An arginine stands out at this site, on a helix beside two phenylalanines, where it offers a binder both a positive charge and a long flank to lean against. The target is an L,D-transpeptidase from Pseudomonadota, possibly just one domain of it. Every structure and outcome here is a computed prediction, untested by experiment.

Target sequence: MTELVQWVIASRDNGGMPYLIIDKTDAAVFAFDAAGHLRAAAPVLLGLARGDRSVAGVGDERMATIRPQDRITPAGRFVSSLAHDPHGKEILWVDYKDAIALHAVVKGTPQEHRAQRLQSPTSADNRISYGCINVPLKFYQRFVSPAFTHTSGIVYILPETSSGRRLFWSDKVGHGASLSISAQP

Our starting minibinder, 90 residues long: MIRIRSVDDFREFVERFSEFMDVDEETAERFARVISEGDIDLEVEIDEEEFEAFITVGYKNPRPSLPVHQIRDLFLLVLKMVVAYLARRR

Predicted complex (target, then binder):
């Protein structure tokens, strides 16, 4: 995570846009302003399965047909924008191809989606979704929605596998990311 | 809401949450230094009914000087302590 933040600042990869970093290993989201200052952090809910690449065609599948081993939150760099789901609820679209969104956990007695009924926003279990990233409601309202209003931003989802880490730095963030493979904390 | 605005606030937080997650003295002192040297305030928002939490940071100085990884590690520690607390409450 530190190597990515240093690289974003040095390279200006965010292009003056706000950004989020998703740490899948620690199941956390970190919200940064355009200048690279960390402003907030929260725990997140992630896809049920470990992994860094979505299965081909998963974005075209009905949610109920996605096998447990395919419910992956992919790693990568995603240009993200606010949108609305079919029920009019605001979401942050992250990976349009694989239909991965970041959204607030639903409060009260919602009956909208089977996957949401399987998720517990109050549980310590961080791996329950079909692939979407779930964040606390007040964190979304205070730091996600305002930051992405009238602008795109970047969501960086850090890889959790060795092969994913190699591909992330070579393919997703470019050759300027020289500090990630040699660093000791 | 819990506010951590000083080294004393942080030590009180660690003691208060020690039942749910123990933090050794060396680790606690390391992060106490992050708070004092960084001139930062933390606010820990806890919603016990929804079992949710998140952390915000305020920078007392407009040009923070600490490396981001020190602030990140502090955030992760505090999040883990709060998550452990909420897990006991479920």
């Amino acid at each position: 995570m530190t190597e990515l933040v240093q690289w974003v600042i040095a390279s200006r990869d965010n292009g003056g846009m706000p950004y989020l970093i998703i740490d899948k290993t620690d199941a956390a989201v970190f919200a940064f302003d355009a200048a690279g200052h960390l402003r907030a952090a929260a725990p997140v809910l992630l896809g049920l399965a470990r992994g860094d690449r979505s299965v081909a065609g998963v974005g075209d599948e009905r949610m109920a047909t996605i096998r447990p081993q395919d419910r992956i939150t992919p790693a990568g760099r995603f240009v993200s924008s606010l949108a609305h789901d079919p029920h009019g609820k605001e979401i942050l679209w992250v990976d349009y191809k694989d239909a991965i969104a970041l959204h607030a956990v639903v409060k009260g007695t919602p009956q909208e989606h089977r996957a949401q009924r399987l998720q517990s926003p109050t549980s310590a279990d961080n791996r329950i979704s079909y692939g979407c990233i779930n964040v606390p409601l007040k964190f979304y309202q205070r730091f996600v929605s305002p930051a992405f209003t009238h602008t795109s931003g970047i969501v960086y989802i850090l890889p959790e596998t060795s092969s994913g880490r190699r591909l992330f730095w070579s393919d997703k963030v470019g050759h300027g990311a020289s500090l990630s493979i040699s660093a000791q904390p | 809401m819990i506010r951590i605005r000083s080294v004393d606030d942080f030590r009180e937080f660690v003691e208060r949450f020690s039942e749910f997650m123990d933090v050794d003295e060396e680790t606690a002192e390391r992060f106490a230094r992050v708070i004092s040297e960084g001139d930062i305030d933390l606010e820990v928002e806890i919603d016990e009914e929804e079992f949710e939490a998140f952390i915000t940071v305020g920078y007392k100085n407009p040009r923070p000087s600490l490396p981001v990884h020190q602030i990140r590690d502090l955030f992760l520690l505090v999040l883990k302590m709060v998550v452990a607390y909420l897990a006991r409450r479920r």

That arginine is the target's R142, and it forms a salt bridge with binder E45. The binder's third strand pairs with the target's backbone at R39 and A41, while its third helix covers the neighboring surface. Swaps always refer to the binder, and each variant is compared with the template, the best design so far.

## Variant 1

E52Q/L76W/A87V is predicted to bind worse. On the strand, binder Q52 keeps the glutamate's contact with target P136 and its hydrogen bond to the L137 backbone. On the helix, W76 trades target F30 for A28, and V87 makes no steady contact. Tryptophan may be too bulky here, though the swaps cannot be separated.

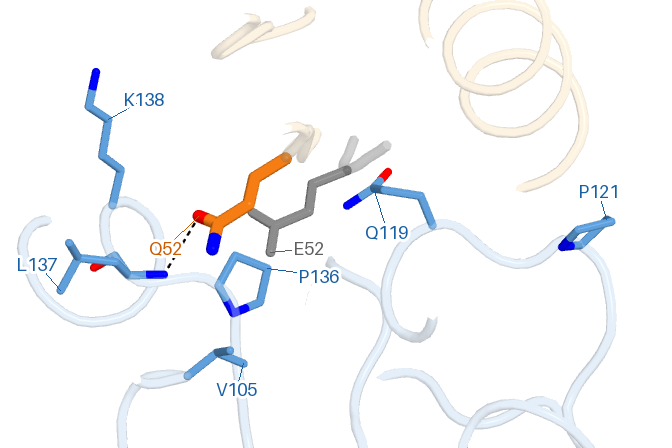
E52Q near target P136 and L137, with the old side chain gray, the new one orange and target residues blue. These views use one predicted model apiece and draw its polar contacts as dashes; a bond that most other predictions lack is treated as absent in the text.

## Variant 2

With E50L/R72F, predicted affinity is about unchanged. The binder's loop residue 50 lets go of target K107. Helix residue 72 gives up a hydrogen bond to target T2, but its new ring reaches V5, F32 and L38. Added hydrophobic contact may offset the polar losses. We keep the template.

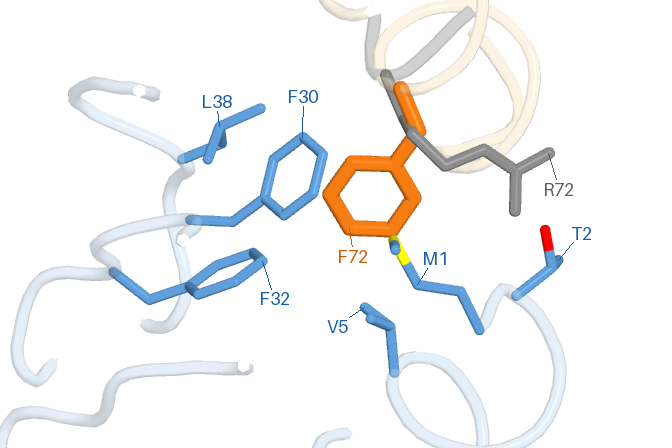
R72F among target M1, T2, V5, F30, F32 and L38.

## Variant 3

E50I/F54R/I55V brings a large predicted loss, and the binder cannot be placed reliably. In the template, its F54 nestles among target A42, K138, F139, R142 and F143. An arginine would bring positive charge into a greasy pocket with a positive rim, making it the likeliest culprit.

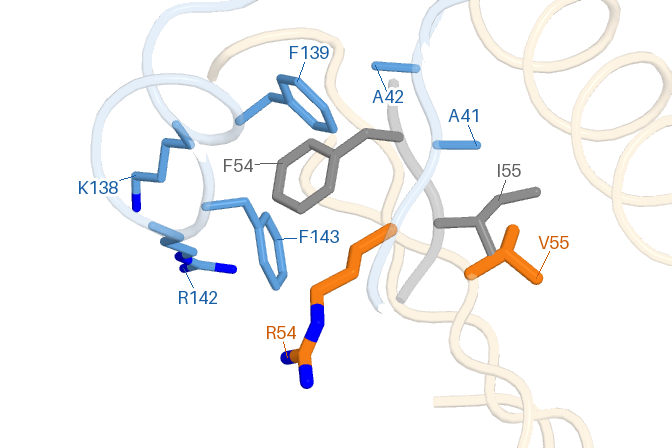
F54R and I55V beside target A41, A42, K138, F139, R142 and F143.

## Variant 4

F51I/T56N/L79Y is expected to reduce affinity sharply. No dependable pose emerges, so we reason from the old contacts. Binder F51 has no steady partner, T56 touches target F143, and L79 lies against A42 and P43. Asparagine may be too polar for its spot, or tyrosine too large.

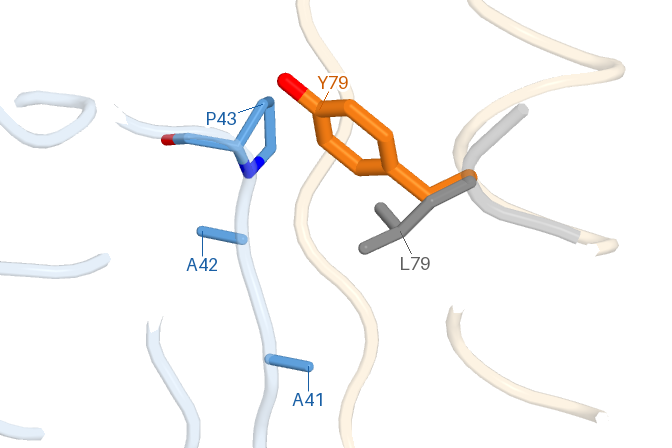
L79Y near target A41, A42 and P43, with the variant overlaid on the earlier design's pose.

## Variant 5

For E52V/A53K/I55T, the predicted effect is negative. Binder V52 loses target P136 and L137, K53 finds no partner, and T55 no longer hydrogen-bonds to the A41 backbone. The binder shifts, with F54 leaving target F143, which suggests that the strand's contacts support one another.

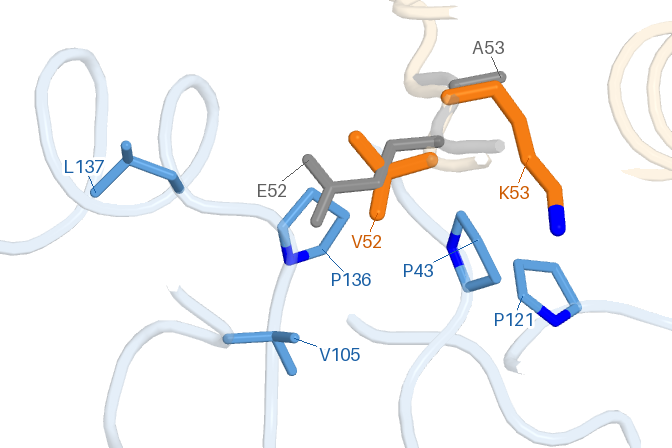
E52V and A53K near target P43, P136 and L137.

## Variant 6

E45D/E52D/F75W is predicted to bind far worse, and its placement is uncertain. The shorter aspartates may fall short of target R142 and L137. Binder F75 rests on target L38, A40 and A41, close to the backbone, where tryptophan may not fit.

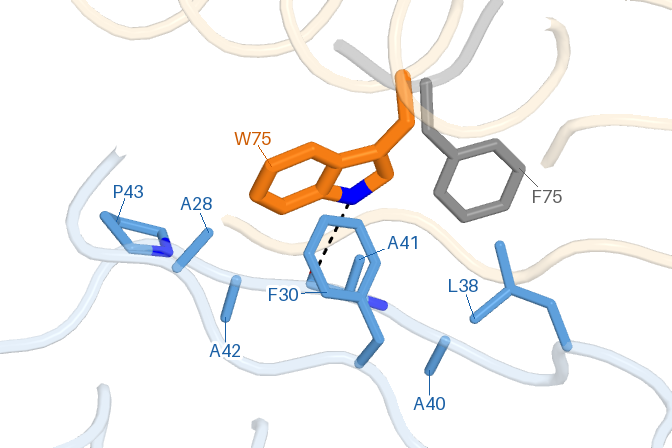
F75W beside target L38, A40 and A41.

## Variant 7

F51A/L76V leaves predicted affinity much the same. On the binder's helix, V76 keeps target F30 while releasing D26, and binder A51 and A87 now touch target Q119. Smaller side chains seem tolerated at both swapped positions. The template stays.

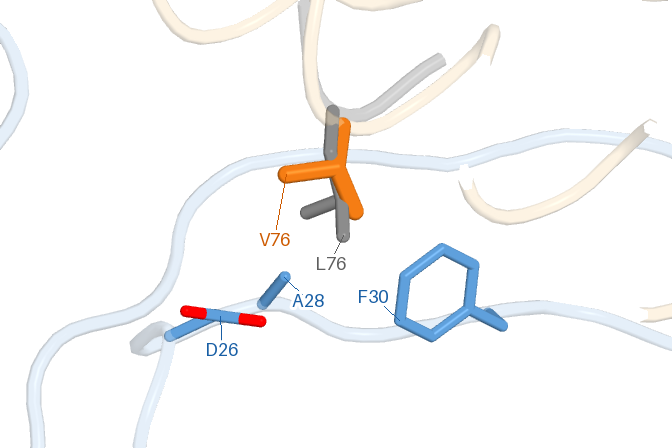
L76V near target D26, A28 and F30.

## Variant 8

E52W/V68E is expected to reduce affinity. Binder W52 still touches target P136 but loses the hydrogen bond to L137. On the helix, E68 gains a hydrogen bond to the target's L38 backbone, yet holds a charge against V5 and F32. Shielding that charge from water may cost more than the bond repays.

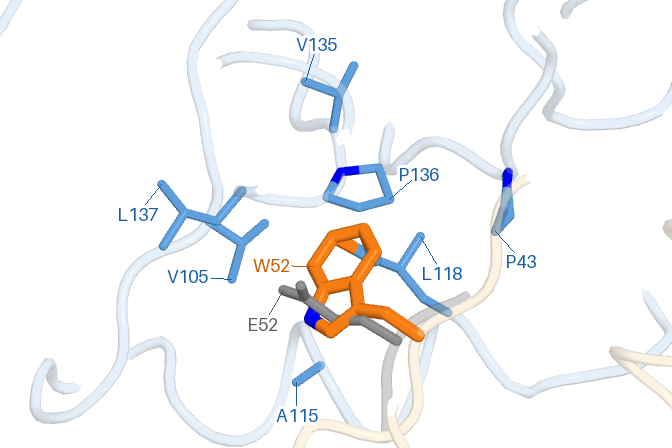
E52W near target V105, P136 and L137.

## Variant 9

The predicted effect of F75Y/L79V is strongly negative, with no trustworthy pose. These binder residues lie on adjacent helical turns, facing the target from A40 to P43. The added hydroxyl may lack room or a partner, and valine both shortens the reach and suits helices poorly.

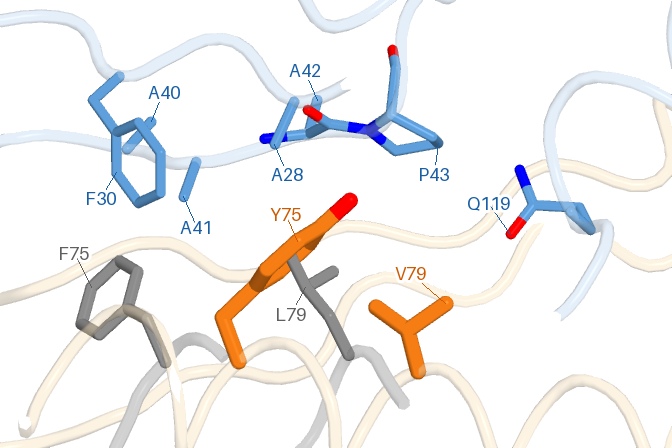
F75Y and L79V facing target A40, A41, A42 and P43.

## Variant 10

A53M/T56F/K80L gives a steep predicted loss. Binder M53 reaches target P43, L80 only grazes P121, and F56 exchanges F143 for A40 and R142. Despite a new salt bridge from binder E43 to target R142, binder F54 loses A42 and F143. The rigid new ring may be unseating it.

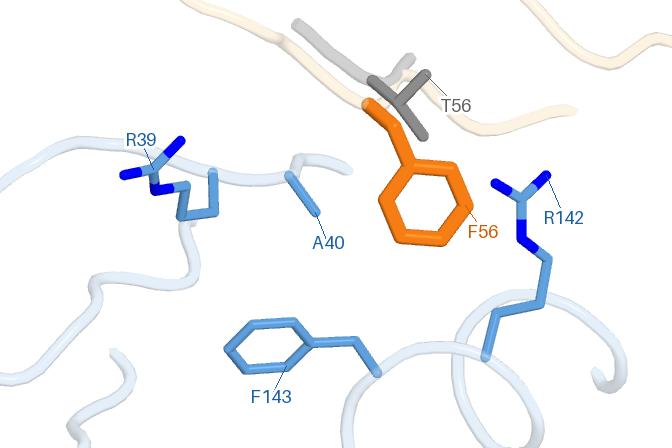
T56F among target R39, A40, R142 and F143.

## Variant 11

E45Q/R72N is predicted to bind worse. Neutral Q45, on the binder's second strand, cannot keep the salt bridge to target R142. The short N72 retains target M1 but loses F30 and T2. Either loss could matter, and a new contact between binder V83 and target P43 does not compensate.

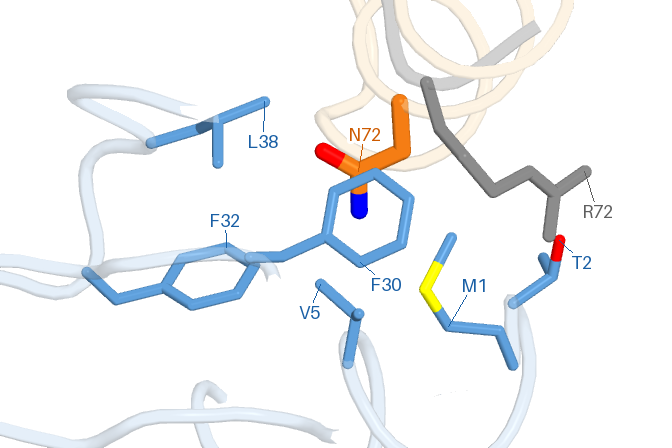
R72N near target M1, T2 and F30.

## Variant 12

G58E/R63E is expected to enhance affinity, and it becomes the template. Neither the strand position nor the loop position touches the target steadily, before or after, so contacts do not explain this. Extra negative charge might suit a site bearing arginines and lysines, or replacing glycine might steady the strand.

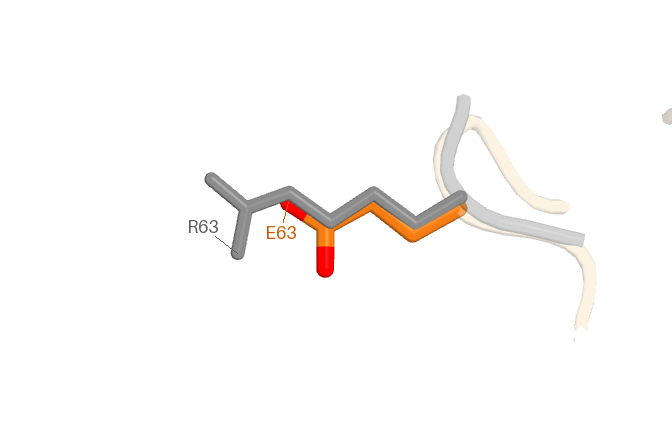
R63E, with no target residue near enough to draw.

## Variant 13

F54Q/P64I carries a large predicted loss. The binder moves, and its Q54 leaves the aromatic pocket for target P136 and L137, displacing binder E52. Binder I64 loses target H37, and the template's salt bridge from binder D47 to target K138 breaks. As with arginine, a polar residue at 54 seems unable to anchor the strand.

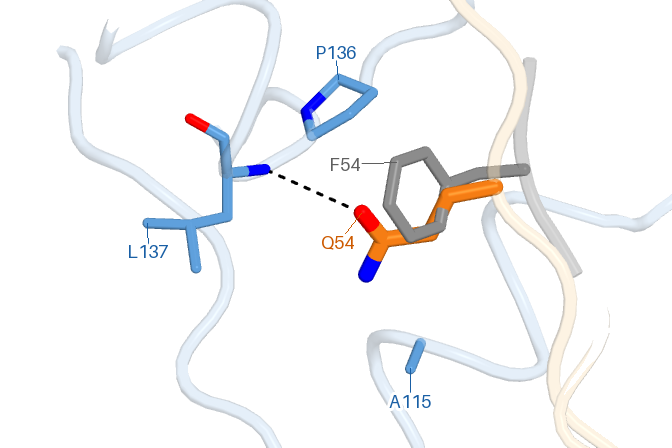
F54Q near target A115, P136 and L137, with the old binder overlaid on the new pose.

## Variant 14

For D47L/A53S/L76M, the predicted effect is roughly neutral. Binder L47 still touches target K138 without the salt bridge, and binder E50 loses its bridge to K107. Meanwhile, S53 hydrogen-bonds to target Q119 and the flexible M76 spans D26, A28 and F30. These changes may cancel, and we keep the template.

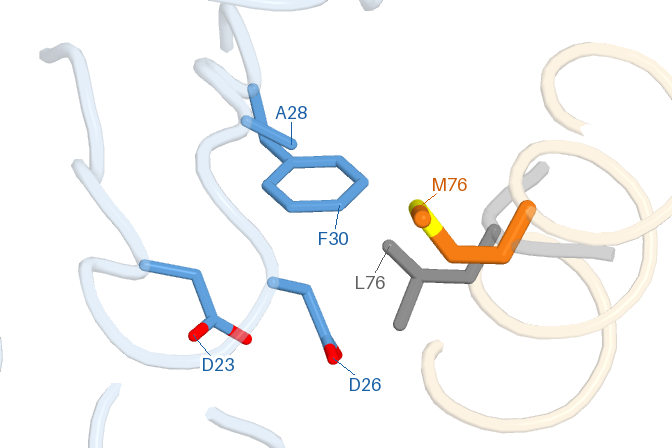
L76M beside target D26, A28 and F30.

## Variant 15

A28V/I55V/T56M yields a predicted gain and is carried forward. Binder V28, on the second helix, makes no steady contact. V55 preserves the backbone bond to target A41 and also nestles against it, while binder F75 gains target R39. M56 reaches target A40 and R142, as phenylalanine did, but keeps F143. Its flexibility may let it fit beside F54, although no variant tests it alone.

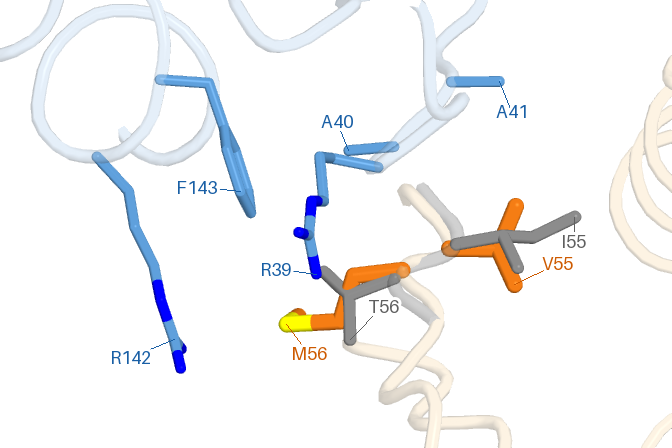
T56M and I55V against target R39, A40, A41, R142 and F143.

## What this target wants

The best design overall carries A28V/I55V/T56M/G58E/R63E. It has a confidently modelled interface and is predicted to bind far better than the start.

Its sequence: MIRIRSVDDFREFVERFSEFMDVDEETVERFARVISEGDIDLEVEIDEEEFEAFVMVEYKNPEPSLPVHQIRDLFLLVLKMVVAYLARRR

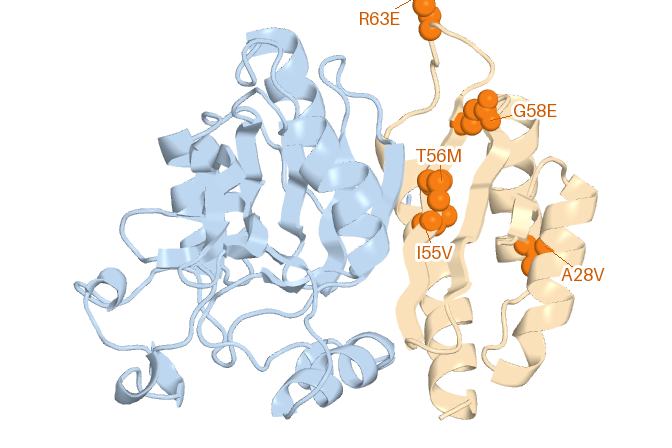
The final complex, with the target pale blue, the binder pale orange and side chains that differ from the start as orange spheres.

The predictions favor a binder strand paired with target R39 and A41 through positions 57 and 55. It carries phenylalanine at 54 for the pocket at F139 and F143, a flexible hydrophobic residue at 56, and glutamate at 52 for the L137 backbone. Acidic binder residues at 43 and 45 meet target R142, with the glutamates at 58 and 63 possibly helping from a distance.

On the binder's helix, they favor F75 and L79 over the target's strand, a nonpolar residue at 68 and a large one at 72. Position 76 accepts leucine, valine or methionine. Since swaps always came in groups, the cautions are inferences: avoid polar residues at 54, aromatic rings at 56, extra bulk at 75, and charge against the target's V5 and F32.